# Nanobody designs against a bacterial Rieske domain-containing protein

The target was a bacterial Rieske domain-containing protein.

Target sequence: MKPKPGGAGAEGGPLPEVQLVRRRLVTASVLGCLGVNFLMFLRFFFPRALFEPKTIFNVGYPSDYGFGVDEKYKQAYRIWVVRNAEGLVAIYARCTHLGCTPNWNAAENKFKCPCHGSGYDSEGVNVEGPAPRPMDRARIELLPTGEIQVDTSVLYQFGNWDDPGSIVRV

Starting nanobody, numbered sequentially along its chain: QVQLVESGGGLVQPGGRLRLSCAASGFTSGISIMQWYRQSPGTERELVAAITSNGRYTDYGDSVKGRFTISRDNAKTTVYLEMNSLKPEDTATYYCSARKNGYRYWGRGTQVTVSS

Folding the sequences together gives this model.
């Protein structure tokens, strides 16, 4: 009677207890790596840094501004400083149609939005194209030091342009 | 040179209607927005209505919204205020205002009196 060796199907394989130990060590290592990778993945959802855009900044002195539109702070702070007969205002450079950034066109004396062709006069009043209302004005004030400070976190729509914080009267 | 002349004021009964007109002269193409303000004795002027030169922006004071309508005739630079369902509290001097090149201009005003 020939013993039917159960090992015929397991030839080339080590003893089961050695294979189980190796399998458990590999499994533990894989789970450990997955766990570490999962923890690193979870860390991706924590805020990596708080971005706090600068909304309060100084724009020099009233004597620095002649009549008209000043573009010095458009790229840095998304405003124009505009001097008119009433004083100094800060126009927030955002089209009221869909939020594109208009350009100042000195030849036409207009702000022109490149997205859909909205046009605004030198005070920010919509005069052509699809824009539904005037551009907003940012808070502007004269500090005790004599410097002008703008705060773009506070915006005044047309109905609020009489607010003292919307203009520096000079 | 620039002048704003209001007309159409008068005495009217409560629930009545009036149409104010503001004729602008001395302007060429510089007016971007025209407005109606009103003032009762002992109070500050208050915004009644505003319209831009292209007509896309209109605004109304809360107390007149739904009763008053601002409109304009672009060819003649004339602005109208249709006042419906007039109330005694609408009694005031009504002023036309325009903005051009950073200057604000005022008319002389027209009296509106709403009384039984």
């Amino acid at each position: 009677m020939k013993p039917k060796p159960g090992g015929a199907g397991a030839e080339g394989g080590p003893l089961p207890e050695v294979q189980l130990v190796r399998r458990r060590l590999v499994t533990a290592s894989v789970l450990g790596c997955l766990g570490v990778n999962f923890l690193m993945f979870l860390r991706f959802f924590f805020p990596r840094a708080l971005f706090e855009p600068k909304t309060i900044f100084n724009v020099g002195y009233p004597s620095d501004y002649g009549f008209g539109v000043d573009e010095k702070y458009k790229q840095a702070y998304r405003i124009w400083v505009v001097r008119n007969a009433e004083g100094l205002v800060a126009i927030y450079a955002r089209c009221t149609h869909l939020g594109c950034t208009p350009n100042w066109n000195a030849a036409e004396n207009k702000f022109k939005c490149p997205c859909h062709g909205s046009g605004y006069d030198s005070e920010g009043v919509n005069v052509e194209g699809p824009a539904p209302r005037p551009m907003d004005r940012a808070r502007i004030e004269l500090l005790p030091t004599g410097e002008i400070q703008v705060d773009t976190s506070v915006l005044y729509q047309f109905g609020n342009w009489d607010d003292p914080g919307s203009i520096v009267r000079v | 040179q620039v002048q704003l002349v209001e007309s159409g004021g008068g005495l009217v009964q409560p629930g009545g209607r009036l149409r104010l007109s503001c004729a602008a002269s001395g302007f060429t193409s510089g007016i971007s927005i025209m407005q109606w303000y009103r003032q009762s004795p002992g109070t500050e002027r208050e915004l009644v209505a505003a319209i831009t030169s292209n007509g896309r922006y209109t605004d109304y004071g809360d107390s007149v919204k739904g009763r008053f309508t601002i409109s304009r005739d672009n060819a003649k630079t004339t602005v109208y205020l249709e006042m419906n369902s007039l109330k005694p509290e609408d009694t005031a001097t009504y002023y036309c205002s325009a903005r051009k090149n950073g200057y604000r201009y005022w008319g002389r005003g027209t009296q509106v009196t709403v009384s039984s």

All structures and binding effects here were computed, and none was tested experimentally.

## Design 1

We begin with binder swaps I31K and I33L in CDR1, plus T52P and S53T in CDR2. The predicted binding call was a gain.

L33 kept the old isoleucine's packing on target F158 and added V125 and W161. P52 also reached F158, T53 turned a glancing contact into hydrogen bonds with target N126, and K31 only brushed target V127. Binder S32 lost its hydrogen bond to target D121, but fuller coverage of the hydrophobic patch may have compensated. No single swap could claim the credit, and together they became the template for the next design.

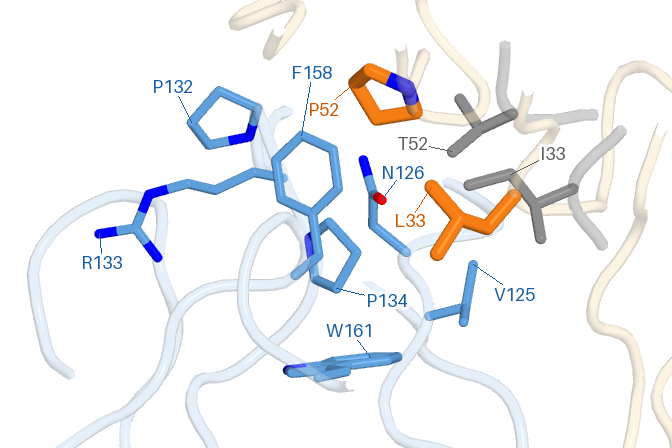
I33L and T52P near target V125, F158 and W161, with old side chains gray, new ones orange and target residues blue. In every panel, a dashed line is a polar contact in that particular model; some don't hold up in repeat predictions, and the text doesn't count them.

## Design 2

The variant with L33G in CDR1 and P52W, Y57A and D59N in CDR2 was predicted to bind far worse. It had no reliable pose. Glycine and alanine removed side chains that had packed on target F158, W161, P132 and R133, while tryptophan may have crowded the space beside F158. The template stayed.

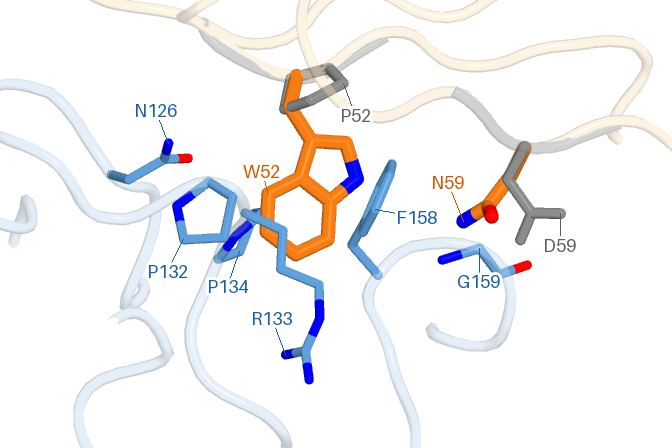
P52W and D59N, overlaid on the template's pose, near target P134, F158 and G159.

## Design 3

For predicted binding, R56D in CDR2 was beneficial. The arginine had packed on target P132, whereas the aspartate made no lasting contact, and binder P52 now reached target P134. Removing a positive charge near target R133 may have helped, though the contacts did not establish that. This became the template.

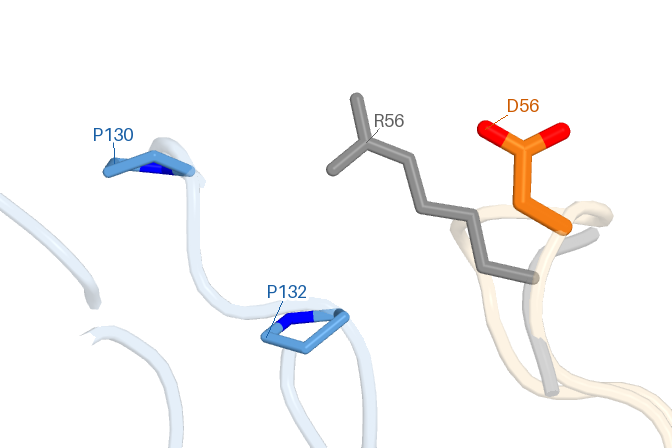
R56D beside target P130 and P132.

## Design 4

Under R104Q in CDR3, the modeled interface became weaker. The arginine had formed salt bridges with target E86 and D162, but neutral glutamine merely grazed E86. That acidic patch seemed to need a positive partner, and R104 was kept.

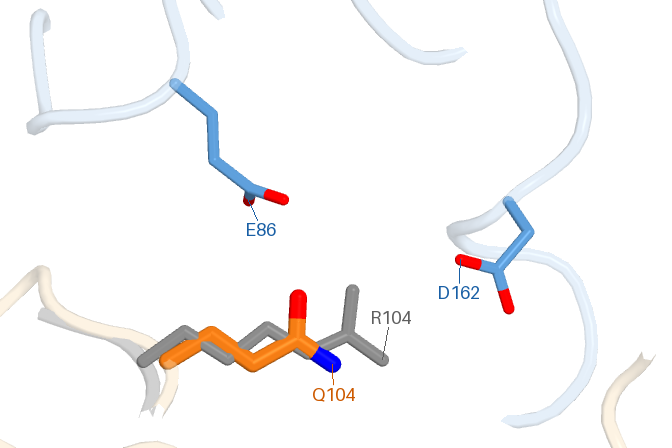
R104Q with target E86 and D162.

## Design 5

Had the binder taken on Q35F in CDR1, P52L in CDR2, and K100H and R104K in CDR3, the expected result was a large loss of binding. No convincing pose emerged. Larger side chains at 35 and 52 may have crowded target F158, and lysine may have paired less well with target E86 and D162. The causes could not be separated, and the template stood.

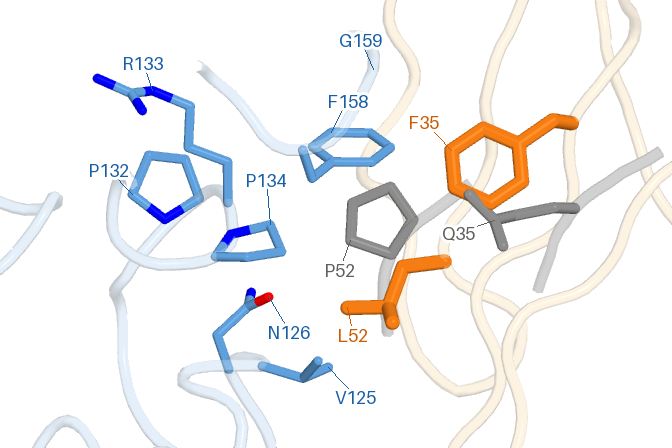
P52L and Q35F near target P134, F158 and G159.

## Design 6

The computed call for K31W in CDR1 with P52L, Y57D and D59G in CDR2 was a large loss. The original residues had packed along the target from V127 through P132 and P134 to F158 and G159. Disturbing so much of that surface could explain why the binder's placement became uncertain. Nothing was carried forward.

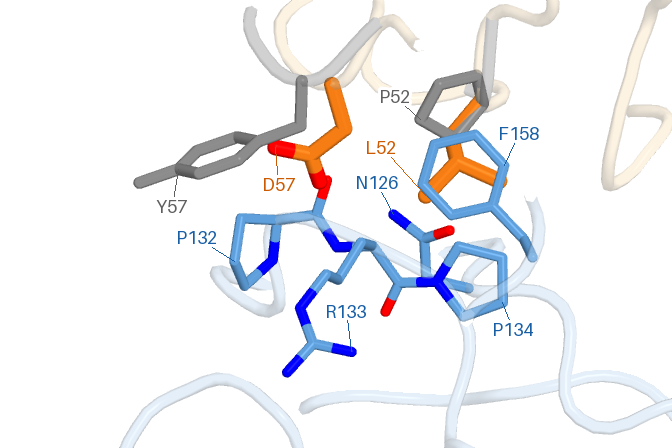
P52L and Y57D, placed on the template's pose, near target P132, R133 and F158.

## Design 7

The variant combining T53S and T58R in CDR2 with G102R and R104K in CDR3 was modeled as binding far worse, with no dependable pose. Serine could in principle preserve T53's hydrogen bond to target N126. Likelier problems were a long arginine where G102 had bonded backbone to backbone with target A85, or altered salt bridges at 104. The template remained.

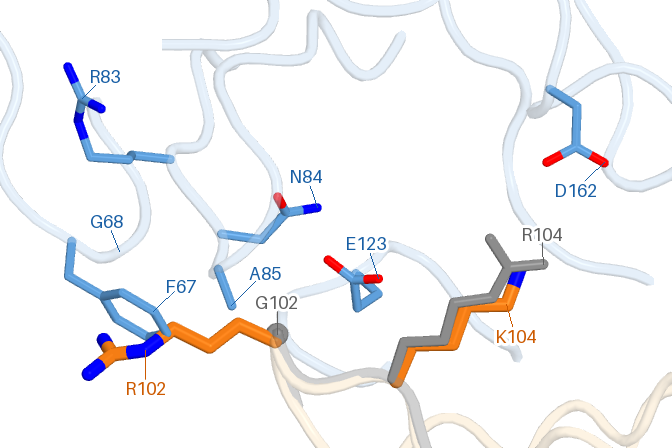
G102R and R104K, overlaid on the template's pose, near target A85, E123 and D162.

## Design 8

For predicted binding, R99K in CDR3 was strongly detrimental. The arginine had bridged to target E86 and E123 and packed on W161, despite the nearby positive charge of target R137. Lysine kept the charge, yet gave no trustworthy pose. This suggested that arginine's reach and broad, flat tip mattered too, and R99 stayed.

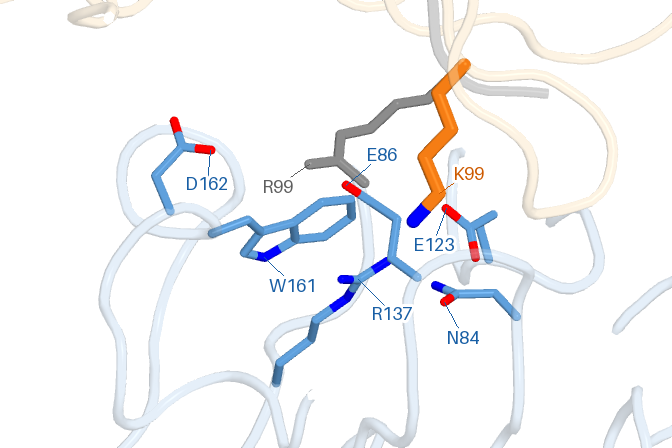
R99K, placed on the template's pose, among target E86, E123, R137 and W161.

## Design 9

Under P52D and D56G in CDR2, with N101D and Y103L in CDR3, the predicted interface became much weaker.

Here we had a pose to inspect. D52 only skimmed target P134 and F158, where proline had packed, and L103 lost the tyrosine's contacts with target F67 and A85. D101 kept its backbone hydrogen bond to target D121, and position 56 still had no steady partner. New hydrogen bonds elsewhere apparently could not offset the lost packing, so the template stood.

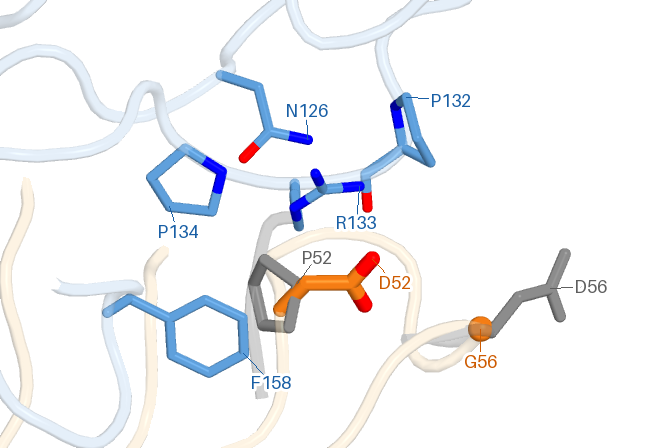
P52D and D56G near target P132, P134 and F158.

## Design 10

Were the binder to adopt K31R in CDR1, P52A and N54I in CDR2, and G102Y in CDR3, the forecast was a severe loss of binding. The model found no firm pose. Alanine offered target F158 less surface than proline, and tyrosine may not have fitted where glycine had approached target A85. These swaps were dropped.

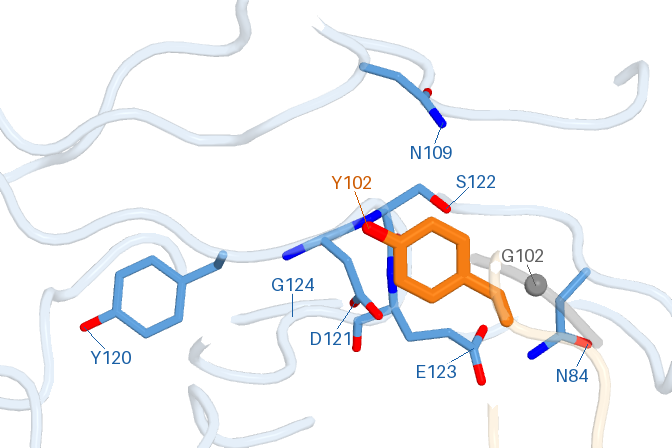
G102Y, overlaid on the template's pose, near target N84, D121 and E123.

## Design 11

The predicted call for L33I in CDR1 was a large loss. Isoleucine packed on the same target residues, V125, F158 and W161, so its own contacts did not explain the drop. Elsewhere, binder R99 traded target E123 for D162, and binder P52 and D59 lost some packing. Branching closer to the backbone may have shifted the fit. L33 was retained.

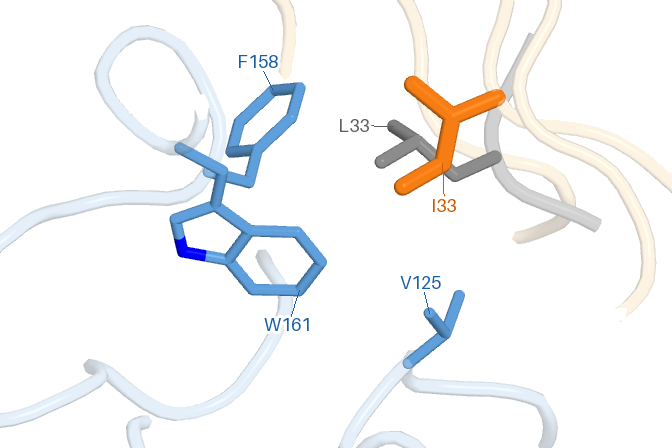
L33I against target V125, F158 and W161.

## Design 12

The Y57W variant, altered in CDR2, was expected to bind far worse. Tyrosine had lain against target P132 and R133, while tryptophan yielded no credible pose. The larger ring system was perhaps too bulky for that surface, and the template kept Y57.

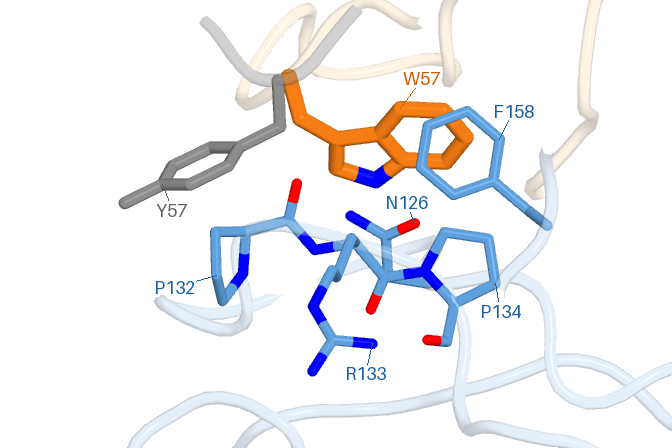
Y57W, placed on the template's pose, near target P132 and R133.

## Design 13

For computed binding, Y57F and D59N in CDR2 with Y103L and R104Y in CDR3 were highly detrimental. The pose was unresolved. Losing the charge that faced target E86 and D162 probably contributed, as in design 4, and losing the ring against target F67 may have added to it. The template was unchanged.

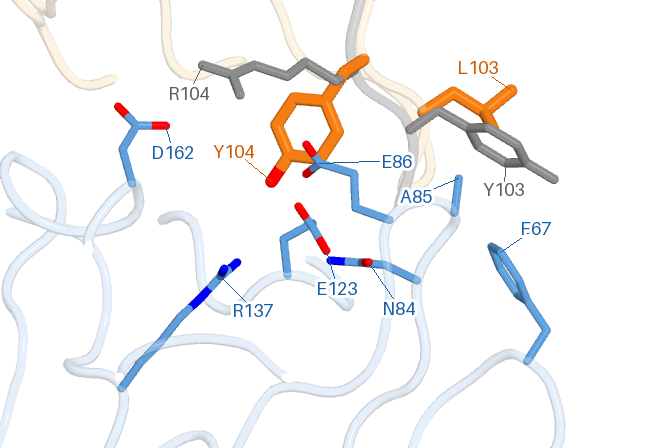
R104Y and Y103L, overlaid on the template's pose, near target F67, E86 and D162.

## Design 14

Under G102Q in CDR3, the modeled interface became much weaker, with no clear pose. Glycine had brought its backbone close enough to hydrogen-bond with target A85. A side chain may have obstructed that approach or restricted the loop's shape. G102 stayed.

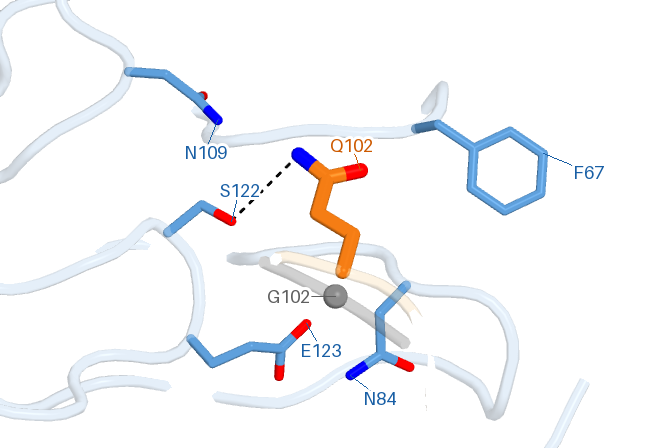
G102Q near target N84, S122 and E123.

## Design 15

With the binder taking on K100H in CDR3, the predicted result was an improvement in binding. Lysine and histidine both only brushed target D121. Binder T53 regained packing on target N126 and binder P52 shifted from target P134 to R133, while binder G102 and Y103 lost their hold on target A85. These exchanges offered no clear explanation.

This became the template. The same swap had appeared in design 5, where its companions probably caused the loss.

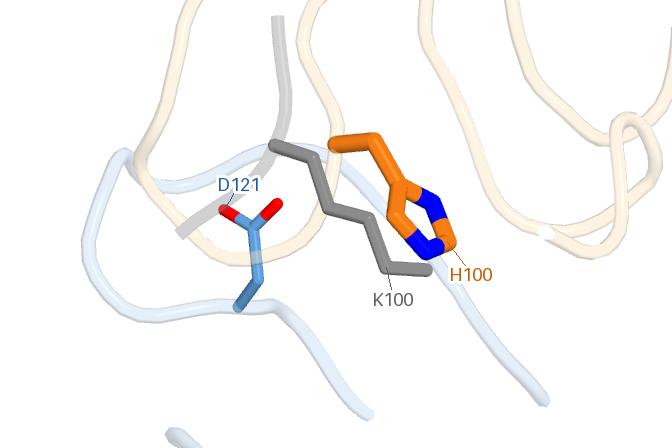
K100H beside target D121.

## Design 16

The computed call for Y57F in CDR2 was essentially no change. Phenylalanine kept the packing on target P132 but lost R133, and binder T53 and Y103 shed some packing too. The ring therefore seemed more important than its hydroxyl. The template kept tyrosine.

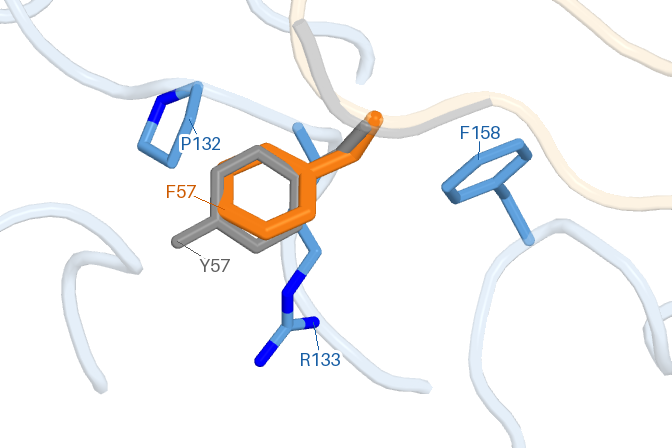
Y57F near target P132, R133 and F158.

## Design 17

The variant with S32D in CDR1, T58R in CDR2, and R99L and G102N in CDR3 was predicted to bind far worse. No well-defined pose appeared. Positions 32 and 58 had made only slight contacts, so suspicion fell on leucine, which could not bridge to target E86 and E123, and on the added side chain at 102. The template held.

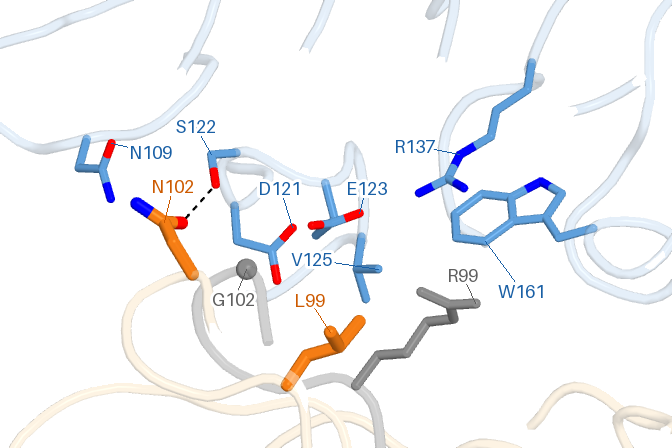
R99L and G102N near target E123, R137 and W161.

## Design 18

For expected binding, A50I in CDR2 with R99H, G102F and Y103L in CDR3 was severely detrimental. Again, the binder could not be placed reliably. Isoleucine may have crowded target F158 where alanine had fitted, and histidine lacked arginine's reach toward target E86 and E123. Bulk at 102 and the missing ring against target F67 were also suspects. None was kept.

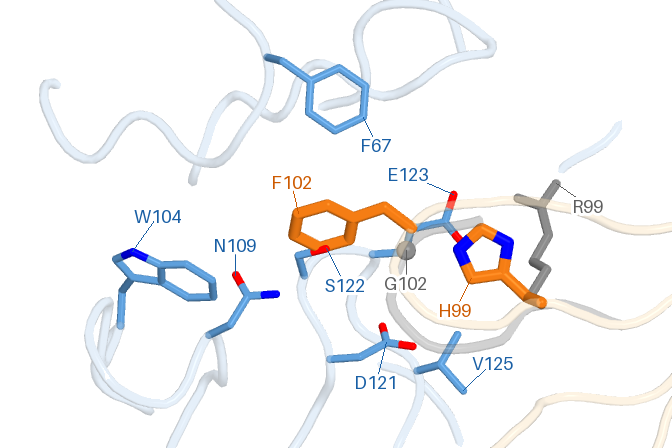
G102F and R99H, placed on the template's pose, near target D121, E123 and V125.

## What the predictions favored

The best overall was design 15, carrying I31K, I33L, T52P, S53T, R56D and K100H. It was predicted to bind far better than the starting nanobody, with a confidently modeled interface.

Final sequence: QVQLVESGGGLVQPGGRLRLSCAASGFTSGKSLMQWYRQSPGTERELVAAIPTNGDYTDYGDSVKGRFTISRDNAKTTVYLEMNSLKPEDTATYYCSARHNGYRYWGRGTQVTVSS

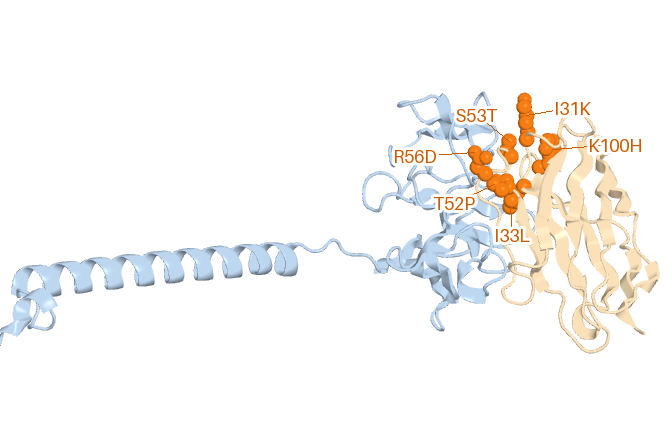
The final complex, with the target pale blue, the binder pale orange and side chains that differ from the start as orange spheres.

So what did this target want? The predictions favored close packing around its F158, supplied by binder L33, A50, P52 and D59, with leucine clearly preferred to isoleucine at 33. Proline suited 52, although it was never tested alone. Binder 57 called for a tyrosine or phenylalanine ring against target P132.

Around that core, binder T53 and N54 hydrogen-bonded to target N126 and A131, and binder N101 to target D121. Binder Y103 packed on target F67, while framework Y37 and L47 met target D162 and G159. Aspartate at 56 and histidine at 100 were favored for less obvious reasons.

The target's acidic residues called for arginine at binder 99, facing E86 and E123, and a positive charge at 104, facing E86. The predictions argued against neutralizing 104, putting tryptophan at 57, giving G102 a side chain, or replacing R99, even with lysine.